Interviewer: The target is a pentapeptide repeat protein from Actinomycetes: MTARNRLIALRNHATVTAEDFSGQDLTSIRTHTRFDRCTFAGADLRQATLDRCSFKMCDLSGANLRGASLRGVSLAGCDLRGADLRDTDLTGAHLGRVNTGIPPHGLTDVTGAMFDEAVLRDVRAEDVVGWPF

The starting nanobody, numbered sequentially along its chain, is: QVQLVETGGGLVQAGGSLRLSCAASGSTSSIFFTGWFRQAPGKEREFVATIVSSSGRTYYADSVKGRFTISRDNGKNMVYLQMHSLKPEDTAIYYCAAELYSSPRSDYPYLYWGQGTQVTVSS

Modelled complex:
């Protein structure tokens, strides 16, 4: 079963733990899922609808999220280094942290991420590594 | 694939100062952050201070804020801990540790550790 088909089959609010979606074609996928310690490194998530998904301690480094809807998403402790977030809707997103007691571990890292044309209204980005705004 | 060597530990009087050094070798360009941790006798190892390699952003445990300063020299692959106003409670083995960008995300960091250097603060 493809990674896309596994995600499509999930119930809303399902929790996915330690799954590897790296490099997968997840373009235009629509899901409402809680991801814990999953990798999407280099995955293609263009035009995905990920509104109110939760990503906890996930690797999204180099992921292509261009044009994705990320309204109200939680990205706690996530690696977004070099991710393409151009043209995204991040309205109300929380780029928070997981308190591990050892900062910067558990902080969301957006170093080198691209935000051109992203909607950033009401984004919470306290203590985010590489936050350019 | 990173090796860390601490130097600069020793015996110092309360109120005194000491500077610890951590030399990194190996895949040093892959280091996300470097930090200092300490373990006093009979206690668990605790976070002291960290510095992000790329930005130089620093973080401190509450118990050392205002007294300790972490700094770096990326050209020499060195991280330093400058300690002032030392107290007997600061007596511990001090460890340098680093996490690489390649480390998997987990509930705690995957740290490479030095062998430690003793700091003893006499009253």
């Amino acid at each position: 079963m493809t990674a896309r088909n596994r995600l499509i089959a999930l119930r809303n609010h399902a929790t996915v733990t330690a799954e590897d979606f790296s490099g997968q074609d997840l373009t235009s996928i629509r899901t409402h899922t809680r991801f814990d310690r999953c990798t999407f490194a280099g995955a293609d998530l263009r035009q995905a609808t990920l509104d109110r998904c939760s990503f906890k301690m996930c690797d999204l480094s180099g992921a292509n999220l261009r044009g994705a809807s990320l309204r109200g998403v939680s990205l706690a402790g996530c690696d977004l280094r070099g991710a393409d977030l151009r043209d995204t809707d991040l309205t109300g997103a929380h780029l928070g942290r997981v308190n591990t007691g050892i900062p910067p571990h558990g902080l969301t890292d957006v170093t080198g991420a691209m935000f051109d044309e992203a909607v950033l209204r009401d984004v919470r980005a306290e203590d985010v590594v590489g936050w350019p705004f | 694939q990173v090796q860390l060597v601490e130097t600069g530990g020793g015996l110092v009087q309360a109120g005194g100062s000491l500077r610890l050094s951590c030399a990194a070798s190996g895949s040093t360009s892959s280091i996300f952050f470097t930090g200092w941790f300490r373990q006093a006798p009979g206690k668990e190892r605790e976070f002291v201070a960290t510095i992000v390699s790329s930005s130089g952003r620093t973080y401190y445990a509450d118990s050392v804020k205002g007294r300790f300063t972490i700094s770096r020299d990326n050209g020499k692959n060195m991280v330093y801990l400058q300690m002032h106003s030392l107290k007997p409670e600061d007596t511990a083995i001090y460890y340098c540790a680093a996490e690489l960008y390649s480390s998997p995300r987990s509930d705690y960091p995957y740290l490479y550790w030095g062998q430690g250097t003793q700091v003893t603060v006499s009253s």

Designer: All structures and binding outcomes here are computed predictions, not measurements.

Interviewer: Binder D107, in CDR3, only grazes target T100 and H105. How does predicted affinity change with D107L?

Designer: It holds steady, so the starting design remains the reference. Leucine brushes those residues plus target K56, M57 and V98, and binder Y59 gains a hydrogen bond to target D127, without evident benefit.

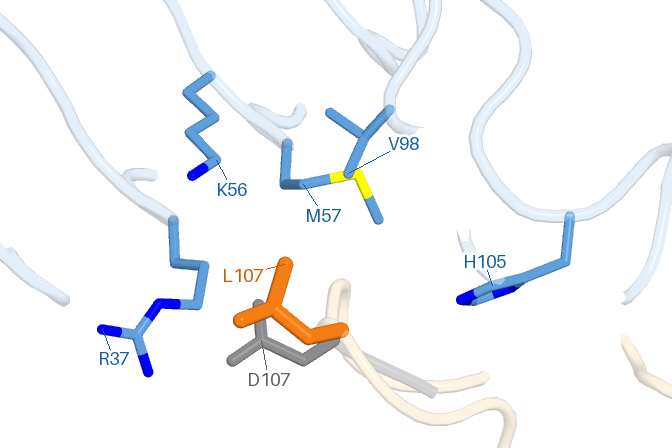
D107L near target K56, M57 and H105, with the old side chain gray, the new one orange and target residues blue. Here and below, any dashes link polar atoms that lie close in one sampled model; the text goes by what most predictions agree on, which may be fewer bonds.

Interviewer: Binder R105, also in CDR3, lies against target M57 and D79. Is R105G neutral?

Designer: No, it's predicted to be highly detrimental. The mutant cannot be placed reliably on the target, so I can only suggest that arginine anchors the loop.

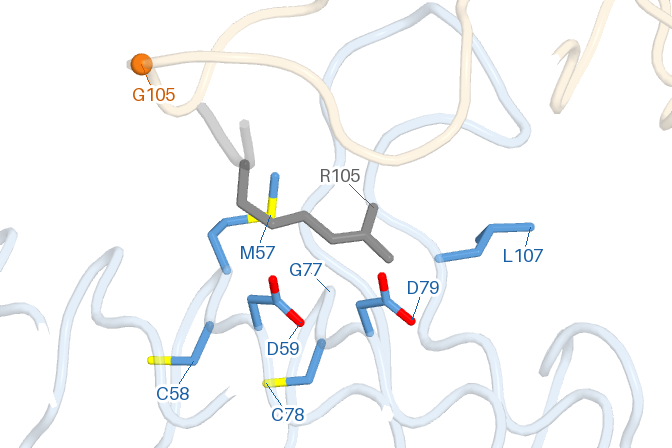
R105G laid onto the earlier pose, near target M57, G77, D79 and L107.

Interviewer: In CDR2, R57 forms a salt bridge with target D127. Does the R57N mutant lose affinity?

Designer: No, predicted affinity is preserved, and the reference stands. Asparagine finds no lasting contact, so the salt bridge seems dispensable at this stage.

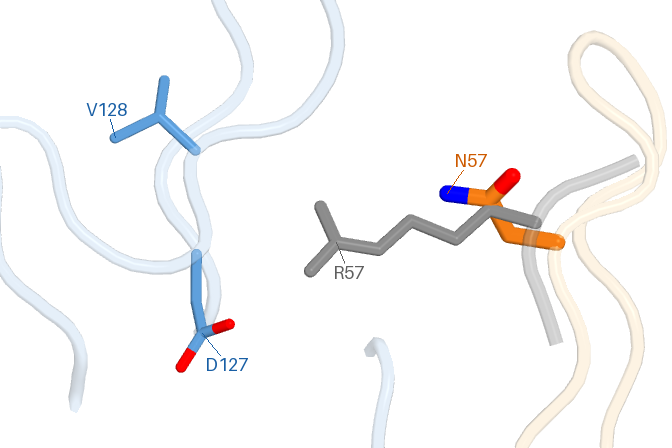
R57N beside target D127 and V128.

Interviewer: S103, in CDR3, has no stable contact. Does S103G give the target a stronger partner?

Designer: Yes, a much stronger one in the predictions, and it becomes the reference. Glycine merely skims target D59. Elsewhere, binder T50 settles against target P104, and binder Y59 and E99 hydrogen-bond to target D127 and H105 respectively, though binder R105 leaves target D79. Glycine's backbone freedom may let the loop seat better.

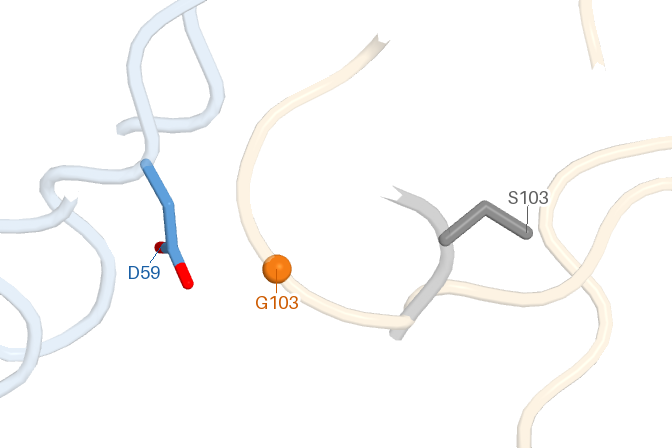
S103G near target D59, with the old binder laid onto the new pose.

Interviewer: S55, in CDR2, lightly touches target V129. Any binding benefit from S55D?

Designer: Yes, a predicted benefit, so it joins S103G in the reference. Aspartate only brushes target V129 and G130, but binder R57 now hydrogen-bonds to the target's V128 backbone and rests on V129. The negative charge may help position that arginine.

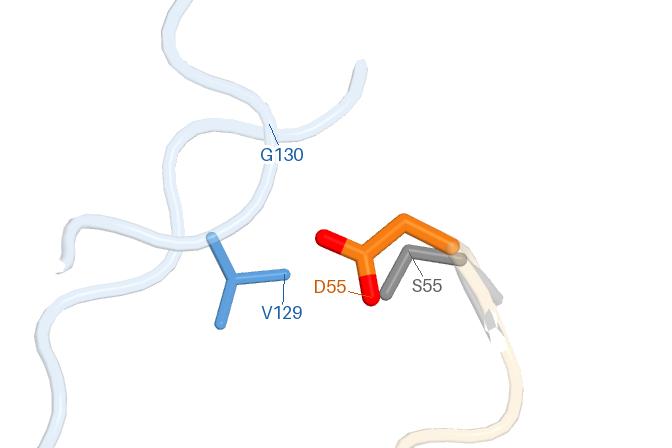
S55D beside target V129 and G130.

Interviewer: Binder G103 just reaches target D59. Does G103N tend to improve or spoil binding?

Designer: It's predicted to spoil it badly. Asparagine hydrogen-bonds to the backbones of target M57, C58 and G77 and leans on M57. However, binder P104 leaves target T39 and D59, and binder R105 loses its backbone bond to target M57. The new side chain apparently displaces its neighbours.

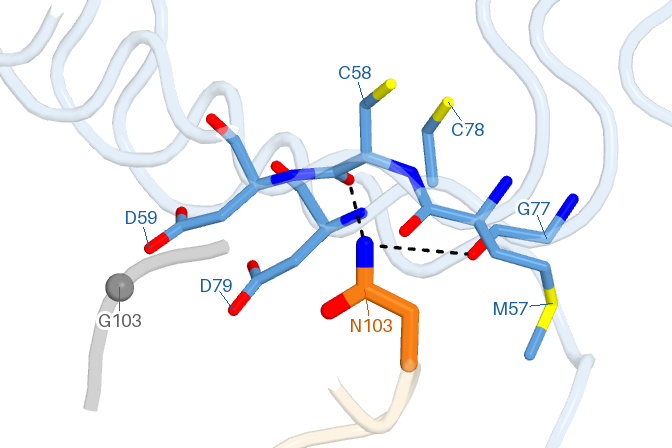
G103N near target M57, C58 and G77, with the old binder laid onto the new pose.

Interviewer: F32, in CDR1, rests on target P104 and H105. What does F32L do to predicted affinity?

Designer: It falls sharply. Leucine makes no persistent contact. Binder D107 gains a salt bridge to target R37, but binder E99 and R105 lose contacts with target H105, and binder P104 leaves target D59. Leucine probably lacks the ring's reach and flat face.

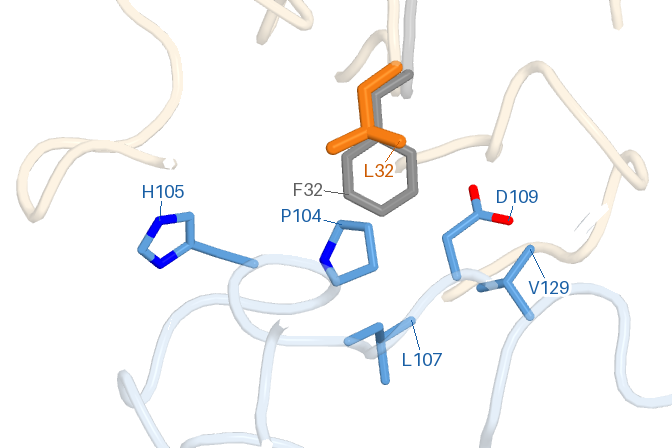
F32L near target P104, H105 and L107.

Interviewer: Is F32Y, at that same contact with target P104 and H105, a neutral change?

Designer: No, it's computed to be detrimental, though less so than leucine. Tyrosine stays against target P104 and hydrogen-bonds to its backbone, but neither it nor binder E99 packs against target H105. The ring seems to preserve part of the fit, while the hydroxyl may shift it.

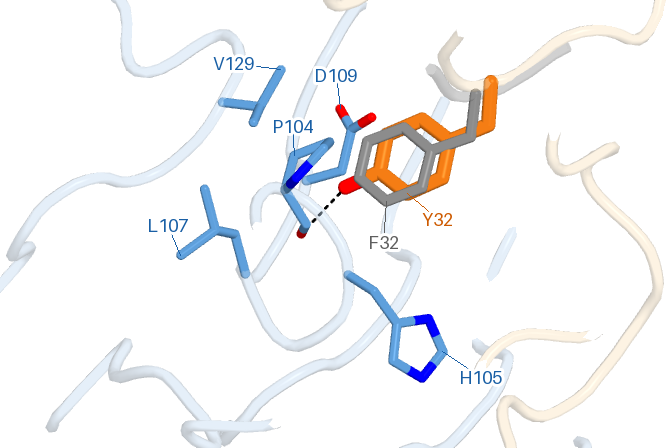
F32Y near target P104, H105 and L107.

Interviewer: Does replacing that phenylalanine through F32R cost affinity?

Designer: Yes, much predicted affinity is lost. Arginine gives up target P104 and H105 and only grazes D109. Binder D107 again pairs with target R37, while binder E99 loses its packing against target H105. Together, these mutants suggest a need for a nonpolar aromatic ring.

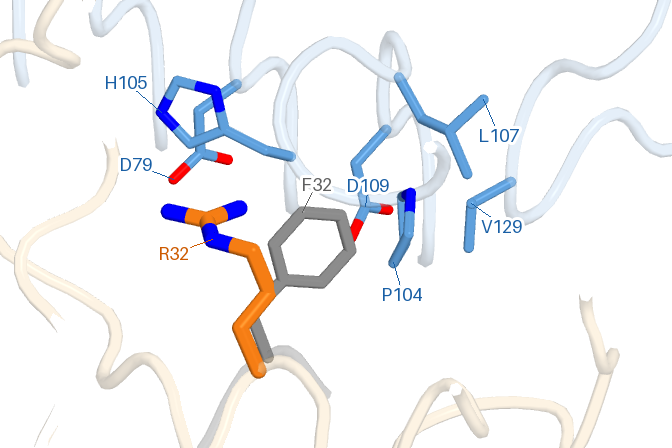
F32R near target P104, H105 and D109.

Interviewer: In the reference, binder D107 skims target K56, M57, T100 and H105. Does D107H make a stronger partner?

Designer: No, a far weaker one is predicted. Histidine lies against target R37 and hydrogen-bonds to it, but binder F32 loses target P104 and H105, and binder F33 loses target I102. Since leucine is tolerated in the starting design, the cause may be histidine's pull toward R37 more than the lost charge.

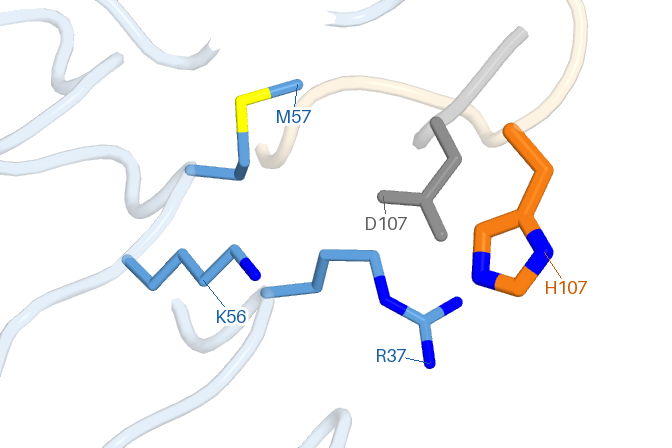
D107H beside target R37, K56 and M57.

Interviewer: Y101, in CDR3, sits against target R81 and hydrogen-bonds to target D109. Any benefit from Y101A?

Designer: None, it's a large predicted liability. Alanine offers only a backbone hydrogen bond to target R81, and binder F32 and R105 lose contacts with target H105. Tyrosine probably braces the surrounding interface.

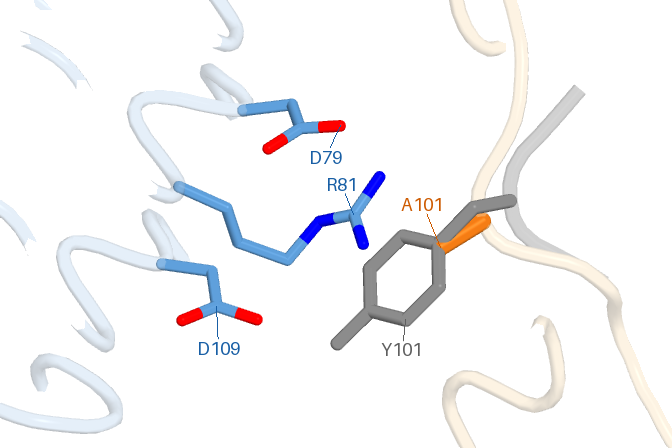
Y101A beside target D79, R81 and D109.

Interviewer: The binder's own P104, in CDR3, nestles against target R37, C38, T39 and D59. Does P104V improve or spoil binding?

Designer: It's expected to spoil it. Valine holds no stable contact, binder R105 loses its backbone bond to target M57, and binder F32 and E99 stop packing against target H105. Proline's ring restricts the backbone and probably sets the loop's shape.

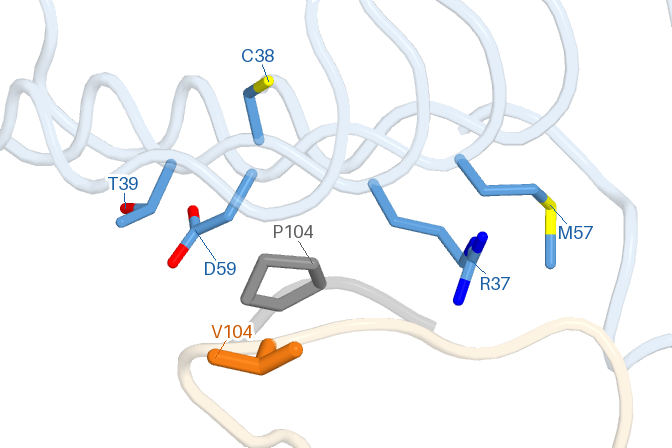
Binder P104V near target R37, C38, T39 and D59.

Interviewer: E99, in CDR3, both hydrogen-bonds to target H105 and presses against it. How does predicted affinity respond to E99Y?

Designer: It drops steeply. Tyrosine still meets the histidine, but without the hydrogen bond. Binder F32 moves from target P104 and H105 to V129, and binder Y59 loses target L107. The bulky ring may crowd the site.

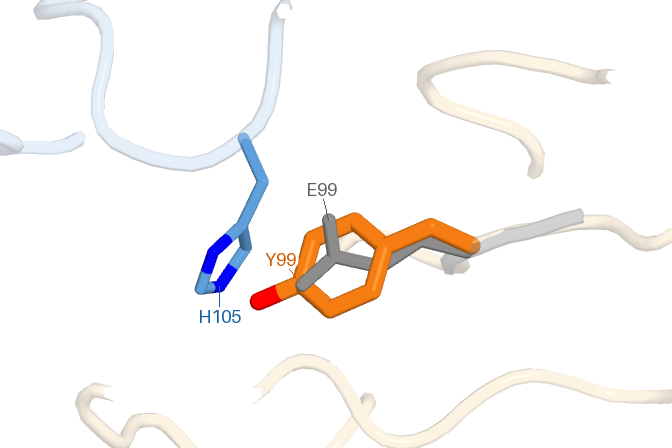
E99Y beside target H105.

Interviewer: Binder R105 now lies against target M57 and H105, pairs backbones with M57, and hydrogen-bonds to the backbones of target G77, H105 and L107. Is R105N neutral?

Designer: No, the prediction is severely detrimental. Asparagine only brushes target R37. Binder F32 and S106 lose contacts with target H105, although binder Y101 gains packing against target D109. As with glycine, arginine's length and hydrogen-bond donors seem to be what is missing.

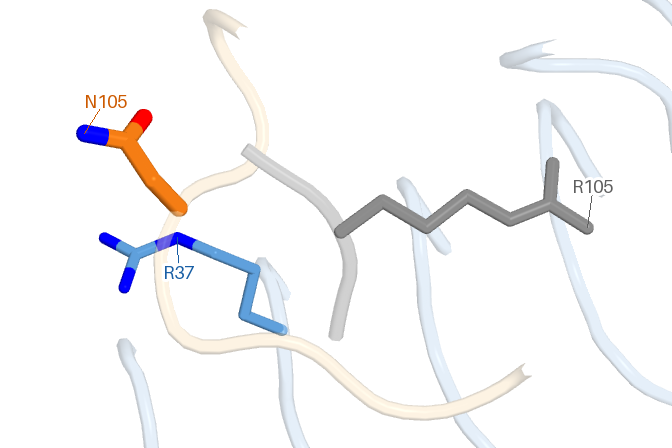
R105N near target R37, with the old binder laid onto the new pose.

Interviewer: Back at binder P104, against target R37, C38, T39 and D59, does the P104S mutant lose affinity?

Designer: Yes, the predicted loss is large. Serine finds no steady partner, binder R105 loses bonds to the backbones of target M57 and H105, and binder F32 leaves that histidine. Serine may fare worse than branched valine because it constrains the loop even less.

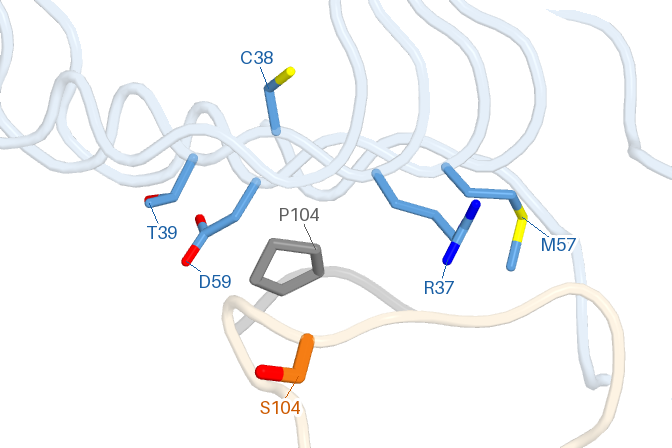
Binder P104S near target R37, C38, T39 and D59.

Interviewer: Binder Y101 engages target R81 and D109. Does Y101H give the target a stronger partner?

Designer: No, a much weaker one as modelled. Histidine lies against target D59 and D79, and the pose shifts. Binder F32 trades target H105 for D109, and binder S54 gains target D109 and T111, while binder R57 and Y59 lose target V128 and L107 respectively. Like alanine, histidine apparently cannot span tyrosine's partners.

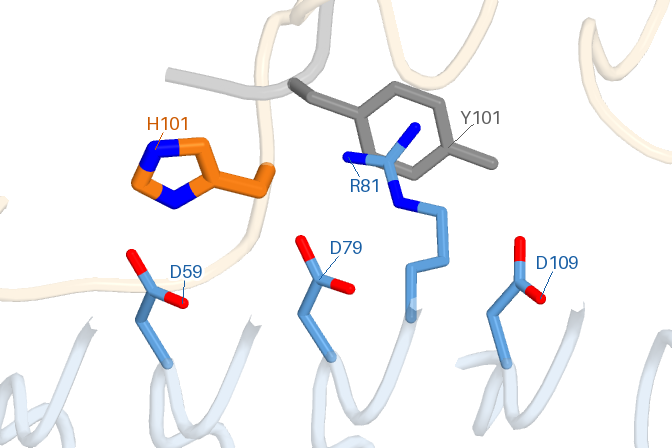
Y101H near target D59, D79, R81 and D109.

Interviewer: S54, in CDR2, lightly contacts target T111 and V129. Any benefit from S54L?

Designer: None, the substitution is a major predicted liability. Leucine settles on target T111, but binder E99 and R105 lose packing against target H105, and binder P104 leaves target R37. Extra bulk here may tilt the binder.

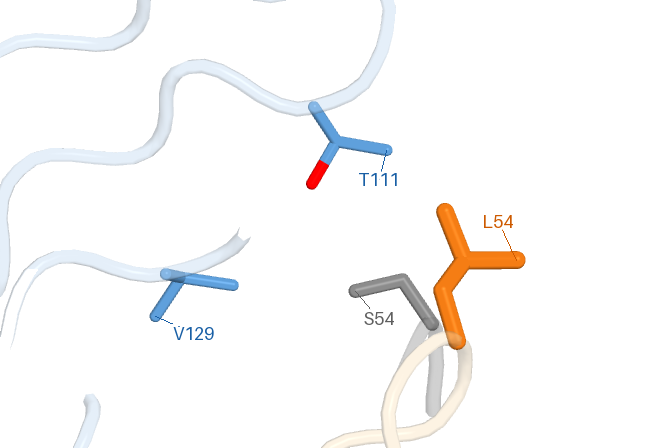
S54L beside target T111 and V129.

Interviewer: Which design comes out best overall?

Designer: The reference carrying S103G and S55D, which has a confidently modelled interface and is predicted to bind far better than the start: QVQLVETGGGLVQAGGSLRLSCAASGSTSSIFFTGWFRQAPGKEREFVATIVSSDGRTYYADSVKGRFTISRDNGKNMVYLQMHSLKPEDTAIYYCAAELYSGPRSDYPYLYWGQGTQVTVSS

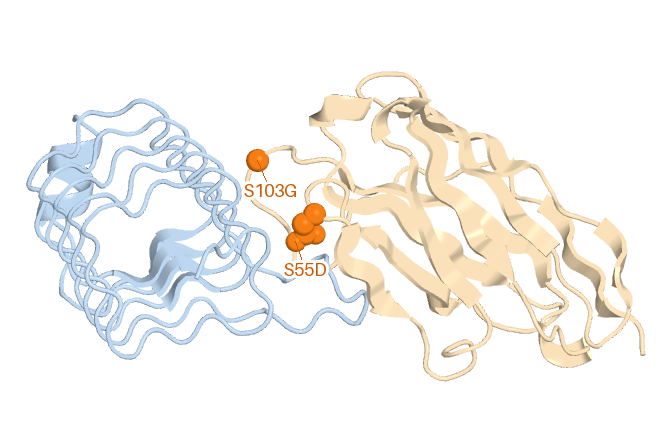
The final complex, with the target pale blue, the binder pale orange and the substitutions S55D and S103G as orange spheres.

Interviewer: What does this target want from a binder?

Designer: The predictions favor a largely aromatic, nonpolar cradle for the target's I102, P103, P104 and H105. Binder F32, F33, F37, F47, T50, V52, Y59 and P109 form it, though only F32 is varied here, and it does best as phenylalanine.

In CDR3, they favor glutamate at 99 to hydrogen-bond with target H105, tyrosine at 101 to span target R81 and D109, flexible glycine at 103 beside rigid proline at 104, and arginine at 105 to reach the target's backbone. In CDR2, they favor aspartate at 55, perhaps as support for binder R57.

They argue against bulky replacements at binder 54 and 99, histidine at 107, and shorter side chains at 101 and 105. Above all, they disfavor gaining a local contact at the expense of the hold on target H105 or the backbone pairing with target M57.